Client: Which surface of the target does this nanobody cover?

Consultant: It covers a patch of helices, strands and loops on TsaE, a tRNA threonylcarbamoyladenosine biosynthesis protein from Planctomycetota. The patch mixes hydrophobic side chains with charged ones, mostly acidic. All structures and outcomes here are computed predictions, untested by experiment.

Client: The target sequence is: MSTSSDTQAVFIVTTSSEKETMELGRKIGGLLVPGDVVALTGSLGSGKTTLVKGLASGLGIGDVREVRSASFLLVAEYKARIPIYHFDAYRLEGAGEMYDLGCDEIFWGDGVSVVEWADRVEECLPENCLRISMHIEGPASRRITVSSRGKRYDGMVSSLKRGGL

The starting nanobody is: QVQLQESGGGSVQPGGSLTLSCAASGYTDGIRAMGWFRQAPGKENEGVAAIIVKSGSTTYADSVKGRFTISRDNAKDTVYLRMNSLKPEDTAIYYCASLARAEGRPVLLTYWGQGTQVTVSS

Here is the predicted structure of the unmutated complex.
């Protein structure tokens, strides 16, 4: 891994409700453009799908209830300002199955890709992507770490730090 | 474009068995996964079982594990859902779905069949 392209920006925030987690997702979603890849990690129940609903809201999805915790065919497309491709790798055996689905073509396509359980499929993720890790700290409390790889995402993370909450 | 045709629905008593089939036609070279969803009256559409075409890996909803089996006939672009030990709760319209790459574009789309009714009467 090249040090010249390694992440240099980290933003850590604690949310104390589902609403706050969704609002963080909305702010991040407002910064996304075609070709962006967001890698989500965290345990079951950590709020990954709530964050995806927020991301979709920031991208202008009409109804966040279209976003669900399990995309049973492993990928869902949501219509917003640009397409949102929601991958759920929970039930995958590894990156090979992501490639079988055509993930590399989608990542370089016309929309934003959001990959839940991204740690299961690390090998297929672009070197330059936005990484979000969610840790449960209490019944409604989450510690969320947003980190970057690549200059595009370093700027995004820095913008989030400056904007606060 | 992918077209999907379901068959095999019907009525059975609790504990009975049915096998659903779904034949794919049209631009089938782009198919990456196939599966089954169901929608009971007044409920949201839920995933039941799926299979990744290339690897053969299968996924099941927790509510059907051990009772339902998804399989695919590689030669015919057809998937099957063998449903055993059926319960009244399994009553729903069952939809075949296919995750397929659109012809000539780097886009994955979900194609849906028309649905087939399964009724498990108590």
């Amino acid at each position: 891994m090249s040090t010249s392209s390694d992440t240099q920006a980290v933003f850590i925030v604690t949310t104390s409700s589902e609403k706050e987690t969704m609002e963080l997702g909305r702010k991040i979603g407002g910064l996304l453009v075609p070709g962006d890849v967001v890698a989500l990690t965290g345990s079951l129940g950590s709020g990954k799908t709530t964050l995806v609903k927020g991301l979709a809201s920031g991208l202008g999805i009409g109804d966040v209830r279209e976003v669900r915790s399990a995309s049973f065919l492993l990928v869902a497309e949501y219509k917003a300002r640009i397409p949102i491709y929601h991958f759920d790798a929970y039930r995958l055996e590894g990156a090979g199955e992501m490639y079988d689905l055509g993930c590399d073509e989608i990542f370089w396509g016309d929309g934003v890709s959001v990959v839940e359980w991204a740690d299961r499929v690390e090998e297929c993720l672009p070197e330059n992507c936005l990484r979000i890790s969610m840790h449960i700290e209490g019944p409604a409390s989450r510690r969320i770490t947003v980190s970057s790889r690549g200059k595009r995402y370093d700027g995004m993370v820095s913008s989030l730090k400056r904007g606060g909450l | 474009q992918v077209q999907l045709q379901e068959s095999g629905g019907g009525s059975v008593q609790p504990g009975g068995s049915l096998t659903l089939s779904c034949a794919a036609s049209g631009y089938t070279d782009g198919i990456r996964a196939m599966g089954w969803f169901r929608q009971a009256p007044g409920k949201e559409n839920e995933g039941v079982a799926a299979i990744i075409v290339k690897s053969g890996s299968t996924t099941y909803a927790d509510s059907v594990k051990g009772r339902f089996t998804i399989s695919r006939d590689n030669a015919k672009d057809t998937v099957y859902l063998r449903m055993n030990s059926l319960k009244p709760e399994d009553t729903a319209i069952y939809y075949c779905a296919s995750l397929a790459r659109a012809e000539g574009r780097p886009v994955l789309l979900t194609y849906w069949g028309q649905g087939t009714q399964v009724t498990v009467s108590s």

Numbering runs sequentially along each chain, with no antibody scheme. How does the binder sit?

Consultant: Its framework Phe37 rests against target Phe72 and Leu73, and its Glu44 pairs with target Arg68. CDR2 meets target Leu74, Glu97 and Asp100, while CDR3 reaches Val75, Glu105 and Ile106. Each trial makes substitutions in the reference, the best design so far, which is initially this one.

Client: How does changing isoleucine 52 to tyrosine, arginine 105 to lysine and leucine 108 to valine affect affinity?

Consultant: It probably leaves it unchanged, so the reference stays. In CDR2, Tyr52 keeps target Glu97 but loses Leu74. In CDR3, Val108 keeps target Ile106 but loses Leu101, which binder Leu99 picks up, perhaps compensating. Binder position 105 has no lasting contact either way.

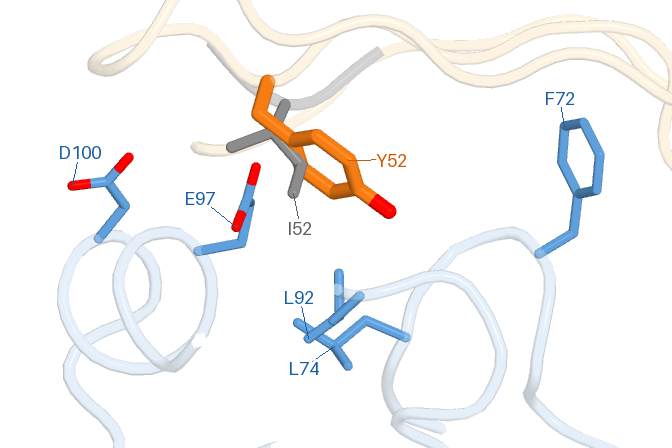
Isoleucine 52 to tyrosine near target Leu74 and Glu97, with the old side chain gray, the new one orange and target residues blue. Here and below, any dashes link polar atoms that lie close in one sampled model; the description keeps to bonds found in a majority of the models.

Client: I'm curious whether isoleucine 52 to asparagine, lysine 54 to glycine and leucine 99 to alanine hold the target more firmly.

Consultant: No, less firmly, by prediction, and no reliable pose emerges. Ile52 and Leu99 supply hydrophobic packing in the reference, and Lys54 forms a salt bridge to target Asp100. Smaller or polar replacements plausibly give up too much at once.

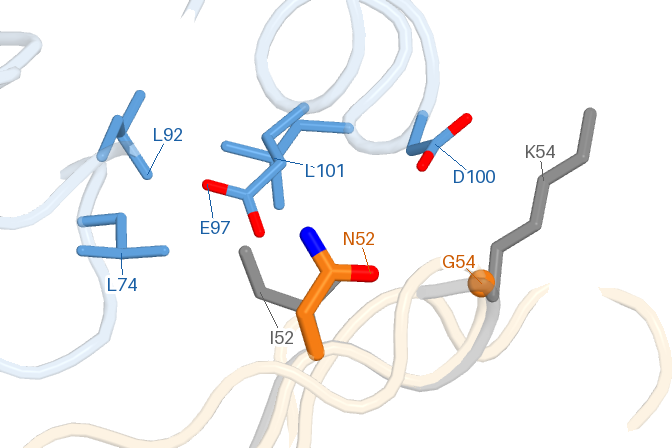
Isoleucine 52 to asparagine and lysine 54 to glycine, laid onto the reference pose near target Leu74, Glu97 and Asp100.

Client: If the binder carried leucine 99 to lysine and arginine 101 to serine, would binding get stronger?

Consultant: No, it is predicted to weaken, and the pose is uncertain. Lysine would bring a charge to where Leu99 meets target Leu73 and Val75, and serine cannot reproduce Arg101's salt bridge to target Glu105. Either could be responsible.

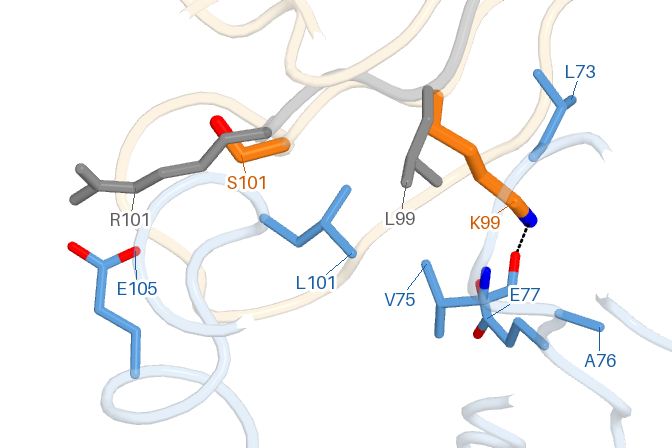
Leucine 99 to lysine and arginine 101 to serine near target Leu73, Val75 and Glu105.

Client: What do arginine 32 to lysine, serine 57 to tyrosine and leucine 109 to glutamate do to affinity?

Consultant: They probably raise it, and this becomes the reference. Ser57 in CDR2 has no stable contact, whereas Tyr57 reaches target Glu93 and Glu97 and hydrogen bonds to the Arg91 backbone. That may outweigh the loss of polar bonds from binder positions 32, 54 and 55, though it isn't isolated. Lys32 still lies against target Leu101, and Glu109 only grazes Glu77 and Lys79.

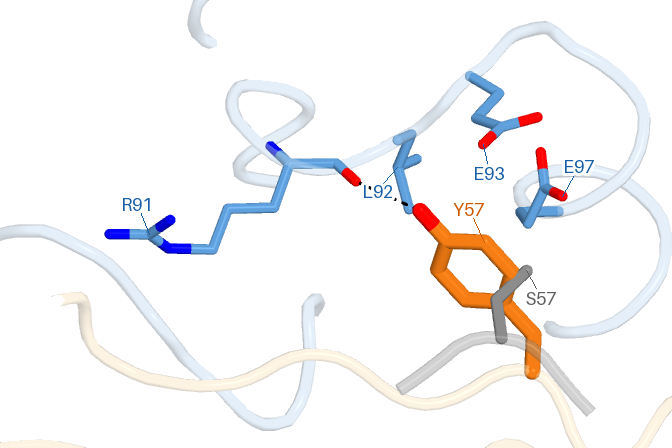
Serine 57 to tyrosine beside target Arg91, Glu93 and Glu97.

Client: Do glycine 35 to aspartate, serine 55 to threonine and leucine 108 to alanine leave the target more firmly bound?

Consultant: No, far less firmly in the prediction, and the binder shifts. Ala108 loses the packing on target Ile106, Asp35 brings a charge near hydrophobic Phe72 and Leu73, and Thr55 only brushes Glu97. Binder Tyr57 also loses its backbone hydrogen bond. The causes can't be separated.

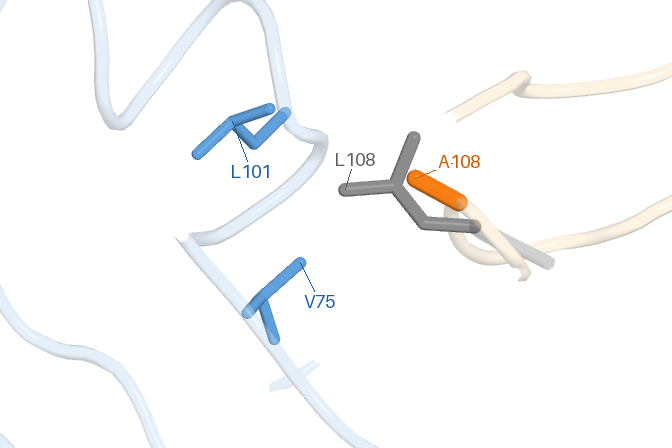
Leucine 108 to alanine near target Val75 and Leu101, with the old binder laid onto the new pose.

Client: Would serine 98 to phenylalanine with leucine 108 to asparagine strengthen binding?

Consultant: No, it is expected to weaken. Phe98 finds no steady partner, and Asn108 merely skims target Ile106 and its neighbors. A polar amide probably suits that hydrophobic spot poorly. Binder Glu109 also comes close to the like charge of target Glu77.

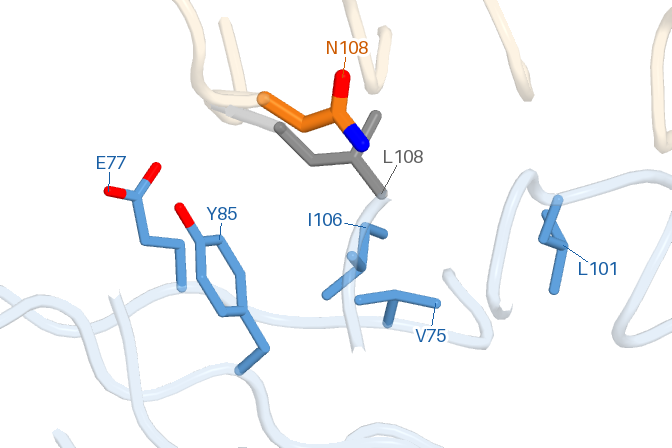
Leucine 108 to asparagine among target Tyr85, Leu101 and Ile106.

Client: How does affinity respond to lysine 32 to leucine, isoleucine 52 to tyrosine and valine 107 to leucine?

Consultant: It probably falls. Leu32 keeps target Leu101 and Leu107 gains packing on Tyr85, but Tyr52 lacks the isoleucine's contacts with target Asp100 and Leu101. Since Tyr52 also appears in a neutral trial, it can't simply take the blame.

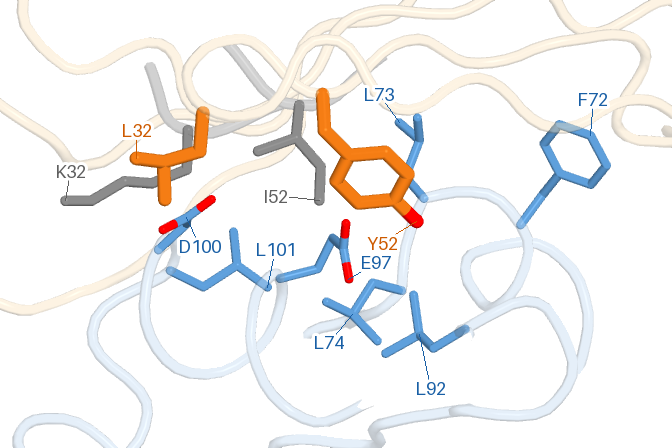
Isoleucine 52 to tyrosine and lysine 32 to leucine near target Leu74, Glu97 and Leu101.

Client: I'd like to know whether isoleucine 52 to proline, serine 55 to valine and arginine 101 to glutamine give a firmer hold.

Consultant: No, the predicted hold is far weaker, with no dependable pose. Proline could distort CDR2 where Ile52 nestles against the target, valine puts a hydrophobic group near acidic Asp100, and glutamine removes a positive charge near Glu105. Without a pose, these remain guesses.

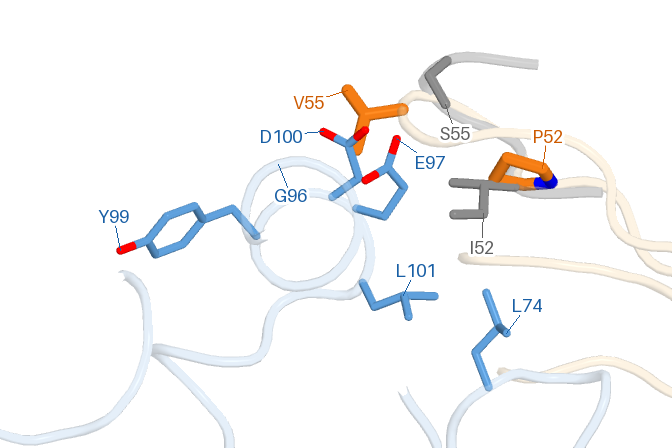
Isoleucine 52 to proline and serine 55 to valine, laid onto the reference pose near target Leu74, Glu97 and Asp100.

Client: With serine 55 to asparagine, alanine 97 to isoleucine and glutamate 109 to asparagine, would binding get stronger?

Consultant: No, it is predicted to weaken. Yet Asn55 hydrogen bonds to target Asp100, Ile97 packs against Leu73, and binder Lys54 regains its salt bridge. Asn109 loses only a faint touch with target Lys79. The contacts don't explain this result.

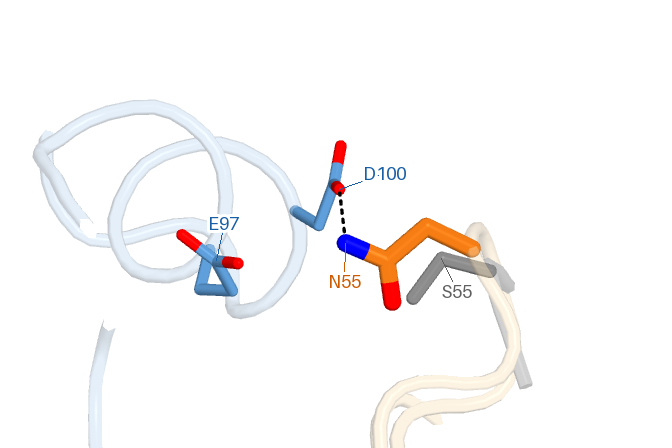
Serine 55 to asparagine beside target Glu97 and Asp100.

Client: How does isoleucine 52 to valine alone change affinity?

Consultant: It probably lowers it. Ile52 fits against target Leu74, Glu97, Asp100 and Leu101, while valine, one carbon smaller, only just reaches Leu74 and Asp100. This lone substitution suggests that the site needs reach as well as hydrophobicity.

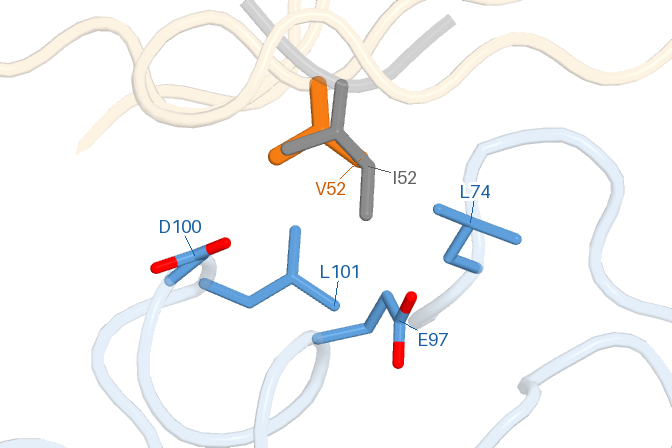
Isoleucine 52 to valine among target Leu74, Glu97, Asp100 and Leu101.

Client: Is the target held more firmly with lysine 32 to isoleucine, tyrosine 57 to serine and valine 107 to proline?

Consultant: No, less firmly, as modelled. Ile32 retains target Leu101, and Pro107, like the valine, makes only glancing contact. Ser57 hydrogen bonds to target Glu97 but gives up Glu93 and the Arg91 backbone, which fits the idea that tyrosine's length helps.

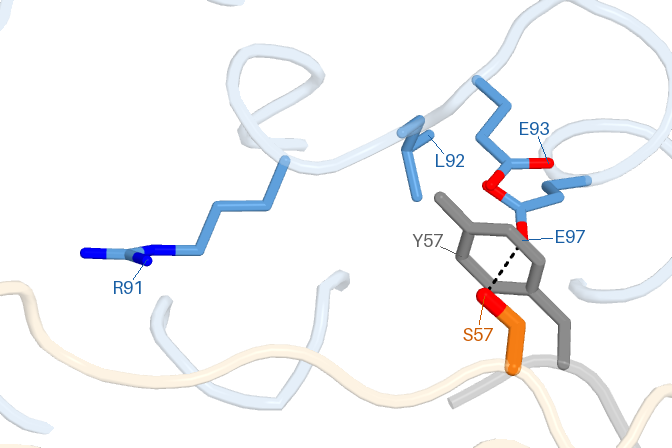
Tyrosine 57 to serine beside target Arg91, Glu93 and Glu97.

Client: If the binder carried leucine 108 to phenylalanine, would it bind more strongly?

Consultant: Yes, binding is predicted to strengthen, making this the reference. The ring keeps leucine's contact with target Ile106 and adds Tyr85 and Glu105. Backbone hydrogen bonds also appear from Phe108 to target Tyr85 and from binder Thr110 to target Glu77. The larger hydrophobic side chain seems to fill the site and settle CDR3 against the strands.

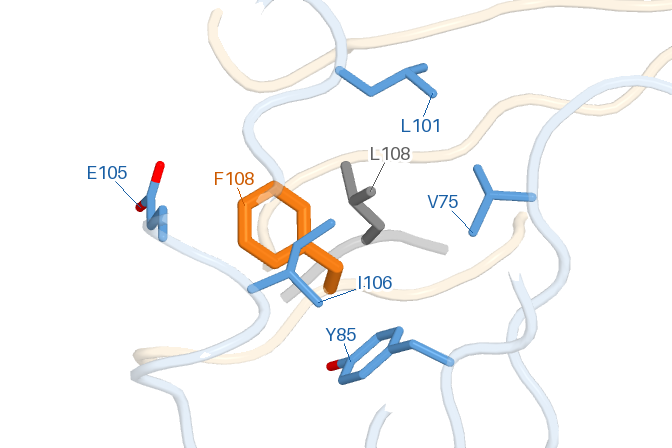
Leucine 108 to phenylalanine among target Tyr85, Glu105 and Ile106.

Client: How do alanine 50 to valine and isoleucine 52 to valine change affinity?

Consultant: They probably lower it. Val50 adds target Phe72 to the alanine's contacts, but Val52 loses Leu74 and Glu97. Extra bulk at binder position 50 apparently doesn't make up for shortening 52.

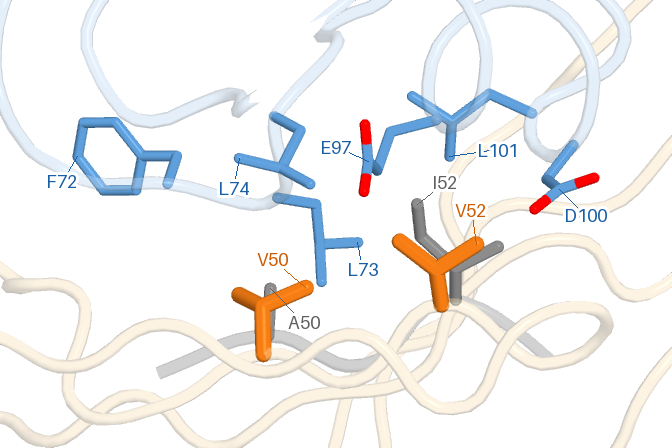
Isoleucine 52 to valine and alanine 50 to valine near target Phe72, Leu73 and Leu74.

Client: I wonder whether arginine 101 to tyrosine gives a firmer grip than the reference has.

Consultant: No, the computed grip is looser. Tyrosine lies against target Glu105 but cannot form arginine's salt bridge. Backbone hydrogen bonds from binder Asn45 and Phe108 vanish too, so the positive charge may help position the wider interface.

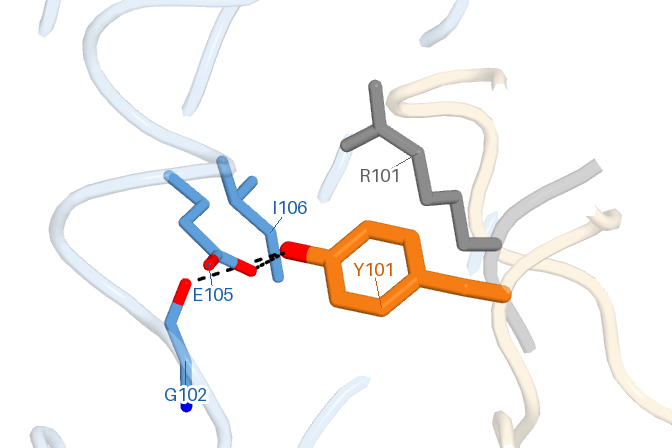
Arginine 101 to tyrosine beside target Glu105.

Client: Would lysine 54 to glutamine and serine 55 to threonine make binding stronger?

Consultant: No, the prediction is weaker binding. In the reference, Lys54 packs against target Asp100 and Ser55 hydrogen bonds to it. Both replacements hardly reach it, and losing a positive charge beside that acid may contribute.

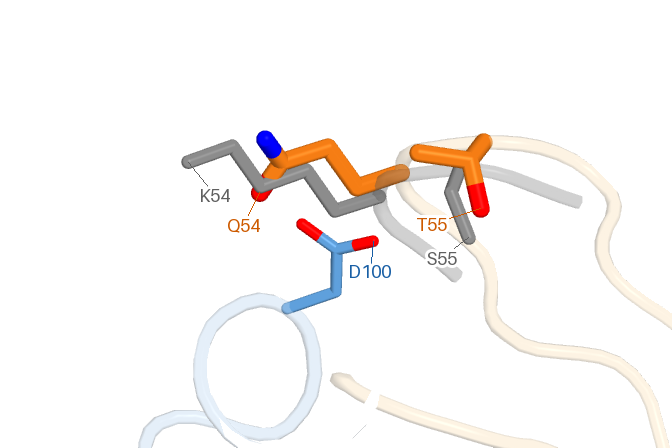
Serine 55 to threonine and lysine 54 to glutamine beside target Asp100.

Client: What happens to affinity with alanine 33 to valine, valine 53 to alanine and valine 107 to serine?

Consultant: It probably rises, and the reference takes on these substitutions. In CDR1, Val33 packs against target Leu73 and Leu101, where alanine makes only light contact. Ser107 replaces packing on target Asp110 with a hydrogen bond, a natural match for a carboxylate. Binder position 53 stays out of steady contact. The benefit can't be assigned to one substitution.

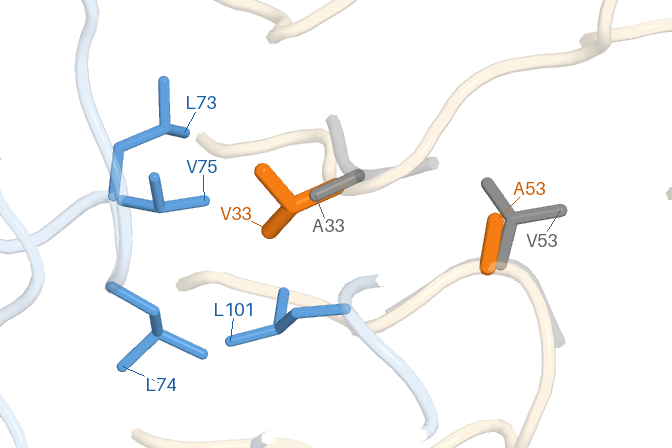
Alanine 33 to valine and valine 53 to alanine, shown with target Leu73, Leu74 and Leu101.

Client: Do serine 55 to glycine and glutamate 109 to histidine leave the target more firmly bound?

Consultant: Yes, more firmly by prediction, so they are carried forward. His109 trades a salt bridge to target Lys79 for packing and hydrogen bonds with both Glu77 and Lys79, plausibly also easing repulsion from Glu77. Gly55 gives up the hydrogen bond to target Asp100, so either histidine compensates or glycine suits the loop.

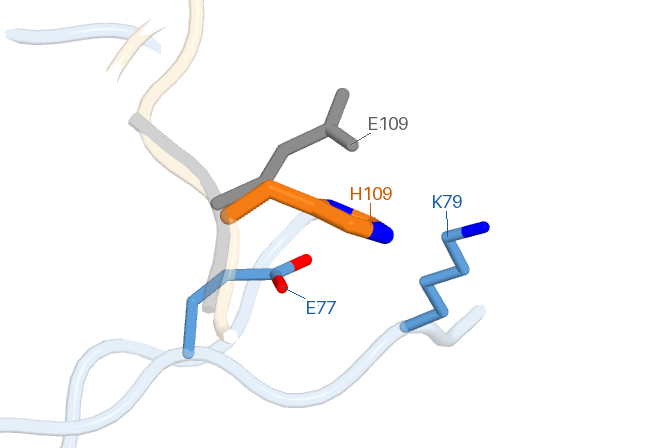
Glutamate 109 to histidine beside target Glu77 and Lys79.

Client: Which design is best overall?

Consultant: That last one, predicted to bind far better than the start, with a confidently modelled interface. Its sequence is: QVQLQESGGGSVQPGGSLTLSCAASGYTDGIKVMGWFRQAPGKENEGVAAIIAKGGYTTYADSVKGRFTISRDNAKDTVYLRMNSLKPEDTAIYYCASLARAEGRPSFHTYWGQGTQVTVSS

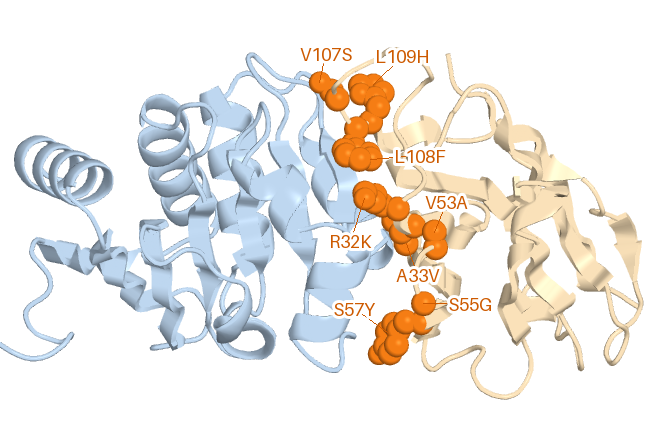
The final complex, with the target pale blue, the binder pale orange and side chains that differ from the start as orange spheres.

Client: So what does this target want from a binder?

Consultant: The predictions favor hydrophobic side chains over the target's stretch from Phe72 to Val75 and its Leu101, supplied by binder Val33, Phe37, Ile52 and Leu99. They favor aromatics on either side: binder Phe108 against target Tyr85 and Ile106, and binder Tyr57 along the Arg91 loop. Around these, they favor positive or hydrogen-bonding partners, with binder Lys32 and Arg101 at target Glu105, Lys54 at Asp100, Ser107 at Asp110, and His109 at Glu77 and Lys79.

Single substitutions support Ile52, Arg101 and Phe108 most directly; the rest is inferred from combined changes or contacts. The predictions argue against shortening binder position 52 or removing the charge at 101 and, less directly, against small or polar residues at 99 and 108. Added contacts alone don't guarantee better predicted binding.